# Minibinder variants against a bacterial polyketide cyclase / dehydrase and lipid transport protein

Target sequence: MKIRTEIIINASKEKVWDILTDFGNYSSWNPFIIQSKGQAVVGNKLTNTMKNGDKDMTFKPTILKVESYRYFDWLGSLWFKGLFDGHHYFEIEEINPNQVKLNHGENFSGILSKMILNKIGDQTRENFVKMNMALKEKAEG

Starting binder: DDLELDDDLTPEQKRAVREVYRFIKENRDEVLEGFRENPEFDVDPETGYERLLDRAKNNPDDAVEFLKFLKFYGLV

The two are predicted to dock like this:
Amino acid sequence: MKIRTEIIINASKEKVWDILTDFGNYSSWNPFIIQSKGQAVVGNKLTNTMKNGDKDMTFKPTILKVESYRYFDWLGSLWFKGLFDGHHYFEIEEINPNQVKLNHGENFSGILSKMILNKIGDQTRENFVKMNMALKEKAEG
Amino acid sequence: DDLELDDDLTPEQKRAVREVYRFIKENRDEVLEGFRENPEFDVDPETGYERLLDRAKNNPDDAVEFLKFLKFYGLV
């Protein structure tokens, strides 16, 4: 099961990348991942506090791949790998030096993935869109 | 209520194990289908379901984290 969002951002790939990988500053702009700690280095675990309505929860996904100014992702597993896994990615497609398309999505897998996504998929997609809009505002401002 | 838990568990751990156990039981059909769709576990769905219940009882700290996840998304 998959969530896919995209947004056009009128900024350079370097600026968008720098904002996305500045995890310590997420608390200043990001309405979905309201706090983050770590580095965009393969094998590193992030500490991400996510918001859903008036609730929050902290997740510790592992960075899987980093291609500077183009792509990075992480994998989070709930309880154990194969129960409910989220492969979260950001892909920056340069349109021109001052304009990019950001692809922001997640691939869900595991025993509980259908059951959970059937209940929370629309809400999760809305949270990705909110983050994308906030990123656009920060990068363009 | 019928689930007998180790006296060494904290009240939070006991509550979490009971709630997760109940969640898995209440969603038995979805869990069985999940095992059918994920053959890499190489286990028949009924055995996989029973092992998942056993993991909830035997891993109380994991049950605490899973309950937080369930509440975060309003699943319980």
């Amino acid at each position: 099961m998959k969530i896919r969002t995209e947004i056009i951002i009128n900024a350079s790939k370097e600026k968008v990348w720098d904002i996305l990988t500045d995890f310590g500053n997420y608390s200043s702009w990001n309405p979905f991942i309201i706090q983050s700690k770590g580095q965009a280095v393969v094998g590193n675990k992030l500490t991400n506090t996510m918001k859903n309505g008036d609730k929050d929860m902290t997740f510790k996904p592992t960075i899987l791949k980093v291609e500077s100014y183009r792509y990075f992702d992480w994998l989070g597993s709930l309880w154990f790998k194969g129960l409910f896994d989220g492969h979260h990615y950001f892909e920056i497609e340069e349109i021109n030096p001052n304009q990019v398309k950001l692809n922001h999505g997640e691939n869900f897998s595991g025993i509980l993935s259908k059951m959970i996504l059937n209940k929370i998929g629309d809400q999760t997609r809305e949270n990705f869109v909110k983050m994308n809009m906030a990123l656009k505002e920060k990068a363009e401002g | 209520d019928d689930l007998e838990l180790d006296d060494d568990l904290t009240p939070e751990q006991k509550r979490a194990v009971r709630e997760v156990y109940r969640f898995i039981k209440e969603n038995r059909d979805e869990v069985l289908e999940g095992f059918r769709e994920n053959p890499e576990f190489d286990v028949d769905p009924e055995t996989g379901y029973e092992r998942l219940l056993d993991r909830a009882k035997n891993n109380p700290d994991d049950a605490v984290e899973f309950l937080k996840f369930l509440k975060f998304y309003g699943l319980v």

All structures and changes in binding described here were computed, and none was confirmed by measurement.

## Around target I111 and the binder's tail

Variant 1 was F41Q+L75I, in two binder loops. F41 had touched target F80, G82 and I111, and L75 had touched target I116 and K119. The pair was expected to strengthen the complex and became the working design. Q41 retained only target I111, I75 met target K119 and I120, and binder Y73 reached target N52. A better seated tail may have helped, though the substitutions were not tested separately.

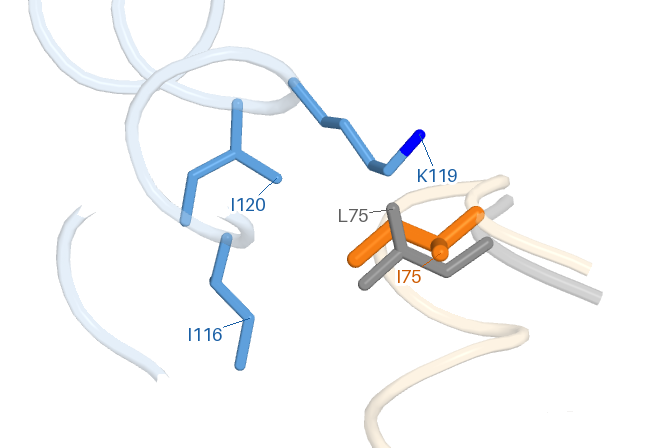
L75I beside target I116, K119 and I120, with the old side chain gray, the new one orange and target residues blue. Here and below, any dashes link polar atoms that lie close in one sampled model; some don't hold up in repeat predictions, and the text doesn't count them.

Variant 2, V31F+F35N, altered helix 1, where V31 had grazed target I111 and L112, and F35 had rested on target I111. The computed verdict was strongly detrimental. F31 reached target L112 and M115, and N35 stayed on target I111, but binder K71 lost its backbone hydrogen bond to target K55. A polar amide probably covered isoleucine poorly, or the new ring displaced the helix.

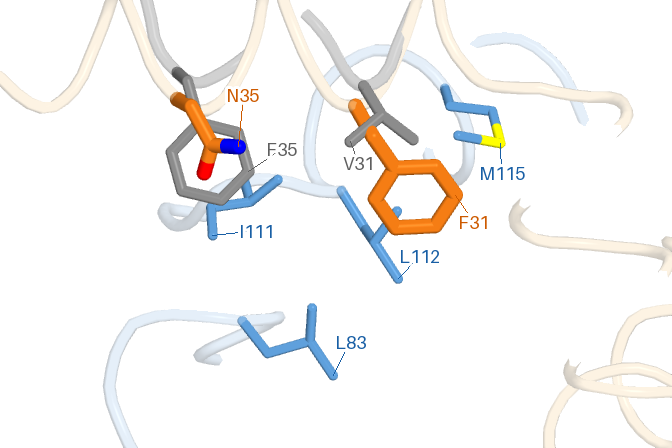
V31F and F35N with target L83, I111, L112 and M115.

Variant 3 was G34L+K71P. G34 in helix 1 had skimmed target I111, and K71 in helix 3 had made the backbone bond to target K55. Predicted affinity was severely compromised. L34 leaned on target I111, while P71 touched target K55 without the bond. Proline likely distorted the helix, and leucine may have needed more room than the glycine site offered.

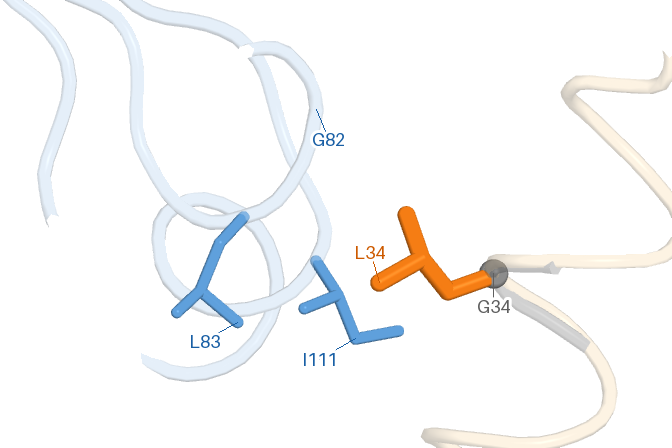
G34L near target G82, L83 and I111, with the old binder overlaid on the new pose.

## The hydrophobic face and helix 3

Variant 4 was N38W+F69L. Loop residue N38 had brushed target G110 and I111, while F69 in helix 3 had lain among target M57, F59, L78, F84 and I116. Modelled affinity was lower than the working design's. W38 covered target S109 to I111 and hydrogen bonded to the G110 backbone, but L69 fell short of target I116. Leucine may have underfilled this hydrophobic pocket.

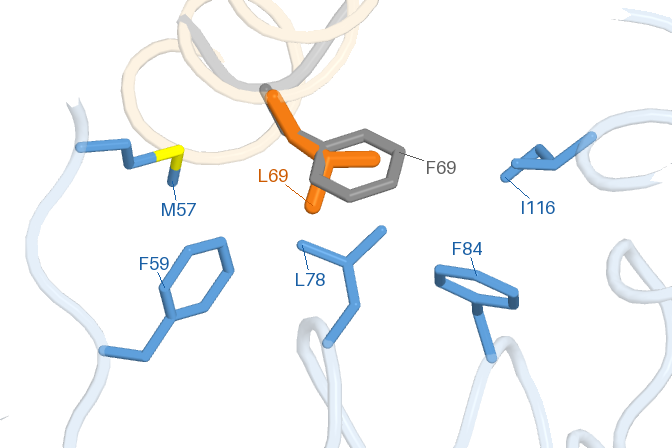
F69L among target M57, F59, L78, F84 and I116.

Variant 5 was F23D+L52Y. F23 in helix 1 had contacted target M115, and L52 in helix 2 had contacted target W79, F80 and L83. This binder was predicted to grip far more loosely. D23 made no lasting target contact, and Y52 lost target F80. A carboxylate was probably a poor replacement for a ring beside methionine, and tyrosine may have crowded helix 2.

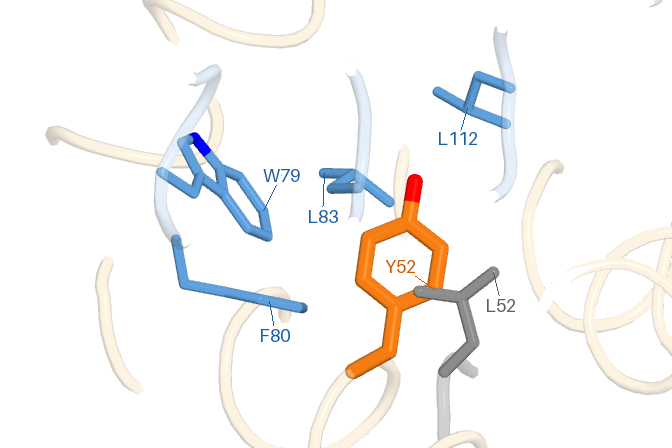
L52Y with target W79, F80, L83 and L112.

Variant 6, D62G+F72L, changed helix 3. D62 had touched and hydrogen bonded to target W79. F72 had spread over target M50, K51, N52, K55, D56, M57 and F59, with a backbone bond to N52. Predicted binding rose, and this became the working design. G62 hardly met target W79, while L72 kept the backbone bond and touched only target N52, K55 and D56. Binder F66 gained target L83. The contacts did not readily explain the gain, though removing a charge beside tryptophan may have helped.

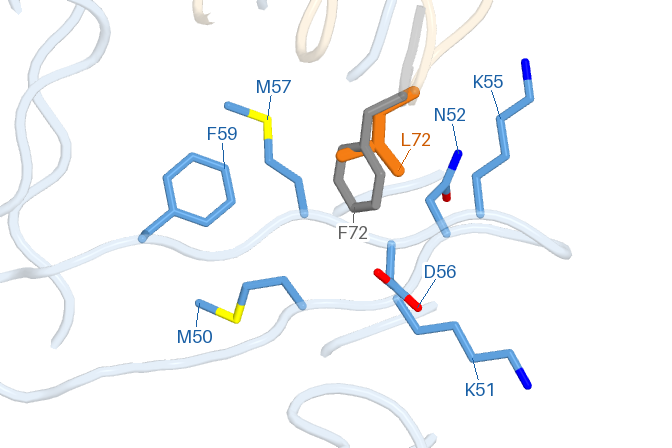
F72L against target M50, K51, N52, K55, D56, M57 and F59.

Variant 7 was A56V+L67F+L72F. A56 in helix 2 had grazed target W79, L67 in helix 3 had made no stable target contact, and L72 had sat on target N52, K55 and D56. The set was expected to leave the complex essentially unchanged and was not kept. V56 met target W79, F67 stayed off the target, and F72 regained its broad footprint. That added coverage apparently brought no net benefit.

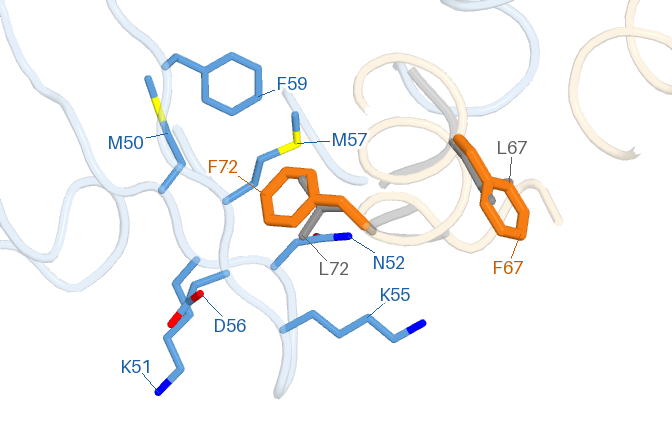
L72F and L67F, shown with target M50, K51, N52, K55, D56, M57 and F59.

Variant 8 was A63V+F69R, both in helix 3. A63 had lightly touched target W79, and F69 had filled the hydrophobic pocket. The predicted effect was detrimental. V63 reached target W79, and R69 hydrogen bonded to the target T58 backbone but lost target F84 and I116. The new bond probably could not offset placing a charge among nonpolar side chains.

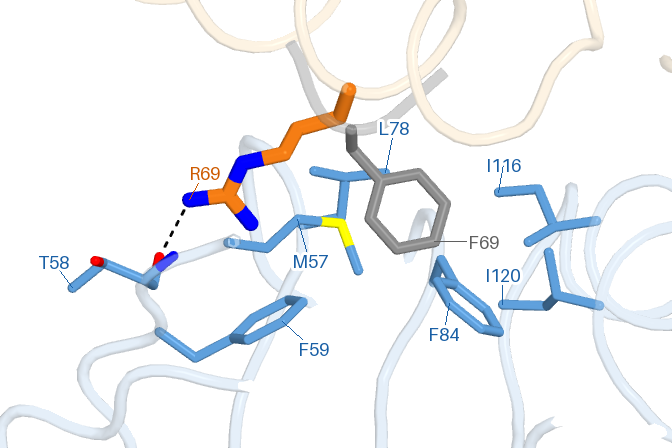
F69R with target M57, T58, F59, L78, F84, I116 and I120.

Variant 9 was A63G+K68F, again in helix 3. A63 had skimmed target W79, and K68 had lain along target M57. Computed affinity was compromised. Both new residues kept those partners, but binder K71 lost its backbone bond to target K55. Glycine directly after G62 may have loosened the helix, or the ring may have shifted it against the target strands.

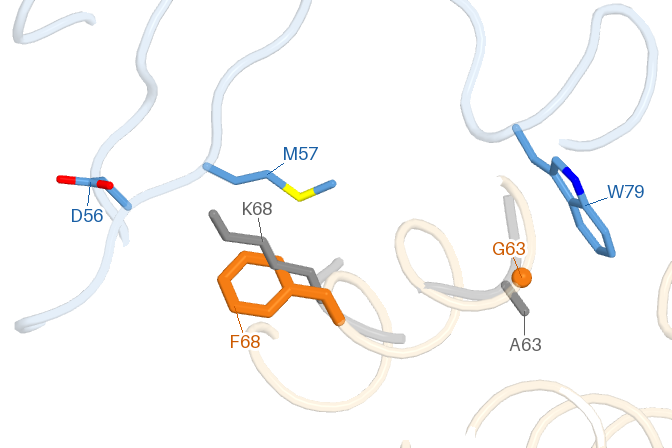
K68F and A63G near target D56, M57 and W79.

## The target's loops and helix

Variant 10 was N38D+L52I. N38 had brushed target G110 and I111, and L52 had contacted target F80 and L83. Affinity appeared lower in the prediction. D38 remained marginal, while I52 exchanged both partners for target I111. Branching close to the backbone may have steered isoleucine away from the patch that leucine covered.

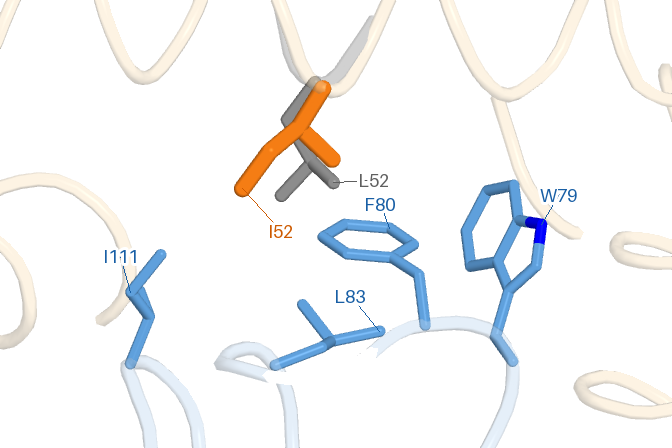
L52I with target W79, F80, L83 and I111.

Variant 11 was Q41D+Y73F+I75P. Q41 had touched target I111, Y73 in helix 3 had touched target N52 and I120, and I75 had touched target K119 and I120. The modelled grip was much looser. F73 preserved its contacts, but neither D41 nor P75 stayed on the target. Losing those two loop contacts seemed the likelier cause.

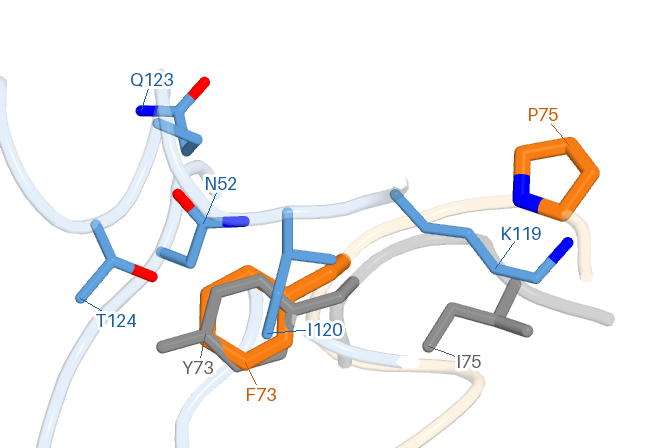
Y73F and I75P beside target N52, K119, I120, Q123 and T124.

Variant 12 was E37D+F66M+F69Y. E37 in helix 1 had formed a salt bridge with target K114. F66 in helix 3 had contacted target L78, W79, L83 and L112, and F69 had occupied the pocket. Predicted binding stayed about level, and the working design stood. The shorter D37 lost the bridge, M66 kept only target L78 and W79, and Y69 exchanged target I116 for I120. The pocket seemed to accept another aromatic ring, although gains and losses could have cancelled.

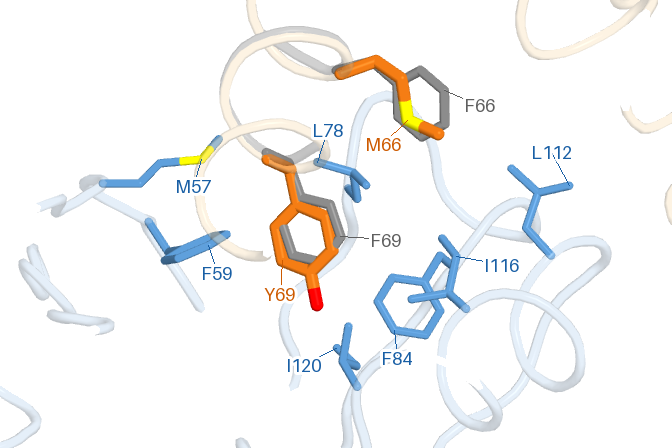
F69Y and F66M with target M57, F59, L78, F84, L112, I116 and I120.

Variant 13, F23W+A56V+F66V, involved all three helices. F23 had rested on target M115, A56 had grazed target W79, and F66 had spanned target L78, W79, L83 and L112. The trio was expected to strengthen the complex and became the working design. W23 covered target L112 and M115, V56 met target W79, and V66 kept target L78 and W79. Binder V31 also reached target M115, and binder N38 hydrogen bonded to the target G110 backbone. Shrinking residue 66 may have made room for tryptophan at target L112, but no substitution could be credited alone.

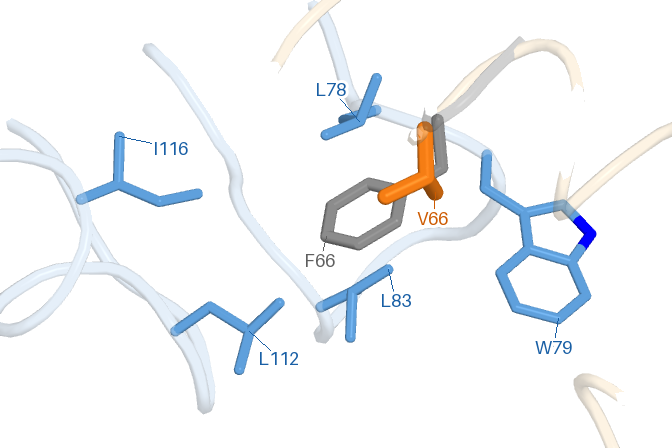
F66V with target L78, W79, L83, L112 and I116.

## The target strands at N52 and K55

Variant 14 was R55P+L72V. Binder R55 in helix 2 had lain against target W79 and F80, and L72 against target N52, K55 and D56. The computed verdict was strongly detrimental. P55 lost target F80, and binder E65 lost its hold on target W79, including a hydrogen bond. V72 kept its backbone bond to target N52, while its packing shifted toward target M57. Proline disrupting helix 2 was the likelier cause, though valine, itself a poor helix former, may have contributed.

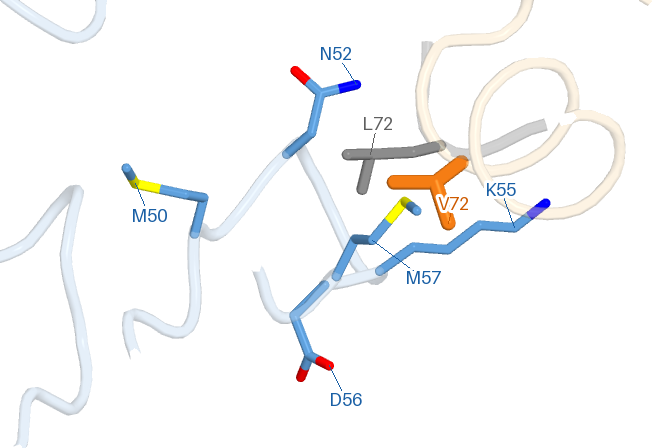
L72V with target M50, N52, K55, D56 and M57.

Variant 15 was I24L+L72F. I24 in helix 1 had lacked a persistent target contact, and L72 had sat on target N52, K55 and D56. Predicted affinity was roughly conserved, and the pair was not adopted. L24 just reached target L112, and F72 extended to target M50, K51 and M57, while binder Y73 lost target N52. The larger ring again seemed to add little.

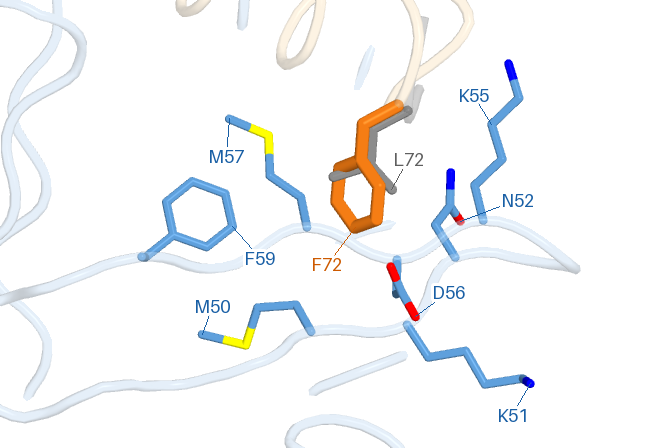
L72F beside target M50, K51, N52, K55, D56, M57 and F59.

Variant 16 was Y21H+L72F+I75L. Y21 in helix 1 had stayed off the target, L72 had held the same strand contacts, and I75 had touched target K119 and I120. Modelled affinity was about the same, so the working design remained. H21 made no lasting target contact, F72 spread across the strands, and L75 returned to target I116 and K119. Either aliphatic side chain appeared acceptable in the tail.

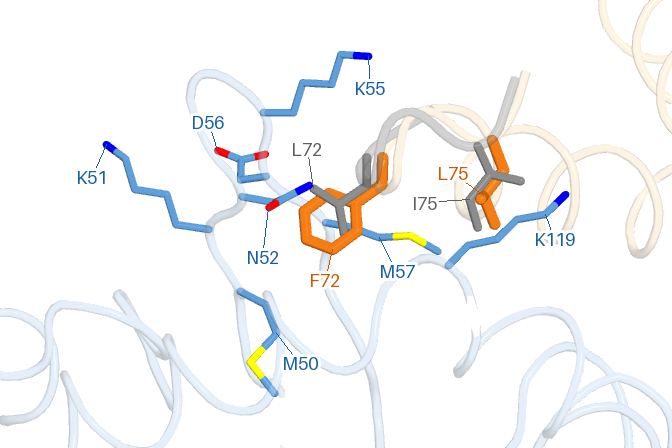
L72F and I75L with target M50, K51, N52, K55, D56, M57 and K119.

## What the target favored

The best design was variant 13, carrying F23W+F41Q+A56V+D62G+F66V+F72L+L75I relative to the start. It was predicted to bind far better than the starting binder, with a confidently modelled interface.

Final binder: DDLELDDDLTPEQKRAVREVYRWIKENRDEVLEGFRENPEQDVDPETGYERLLDRVKNNPDGAVEVLKFLKLYGIV

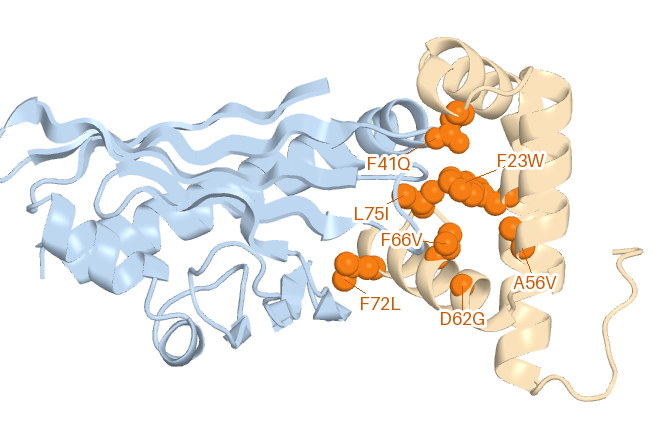
The whole final complex, with the target pale blue, the binder pale orange and side chains that differ from the start as orange spheres.

Because substitutions were always combined, preferences at single positions remained inferences. The predictions favored an aromatic residue at binder 69, in the pocket of target M57, F59, L78 and F84, and a large aromatic at binder 23, against target M115. Around target L78, W79, F80 and L83, they favored binder L52 and R55, with compact valines at 56 and 66 and glycine accepted at 62. Target I111 was best served by binder F35 and Q41, with glycine retained at binder 34.

Along the target strands, the favored designs kept backbone hydrogen bonds from binder 71 and 72 to target K55 and N52. Leucine or phenylalanine served at binder 72, and isoleucine or leucine at binder 75, beside target K119. The salt bridge from binder E37 to target K114 appeared less essential.

The predictions disfavored variants with proline at binder 55, 71 or 75, with charged or polar replacements for the rings at 23, 35 and 69, or with tyrosine or isoleucine at 52. Bulkier side chains and added contacts did not by themselves improve predicted binding.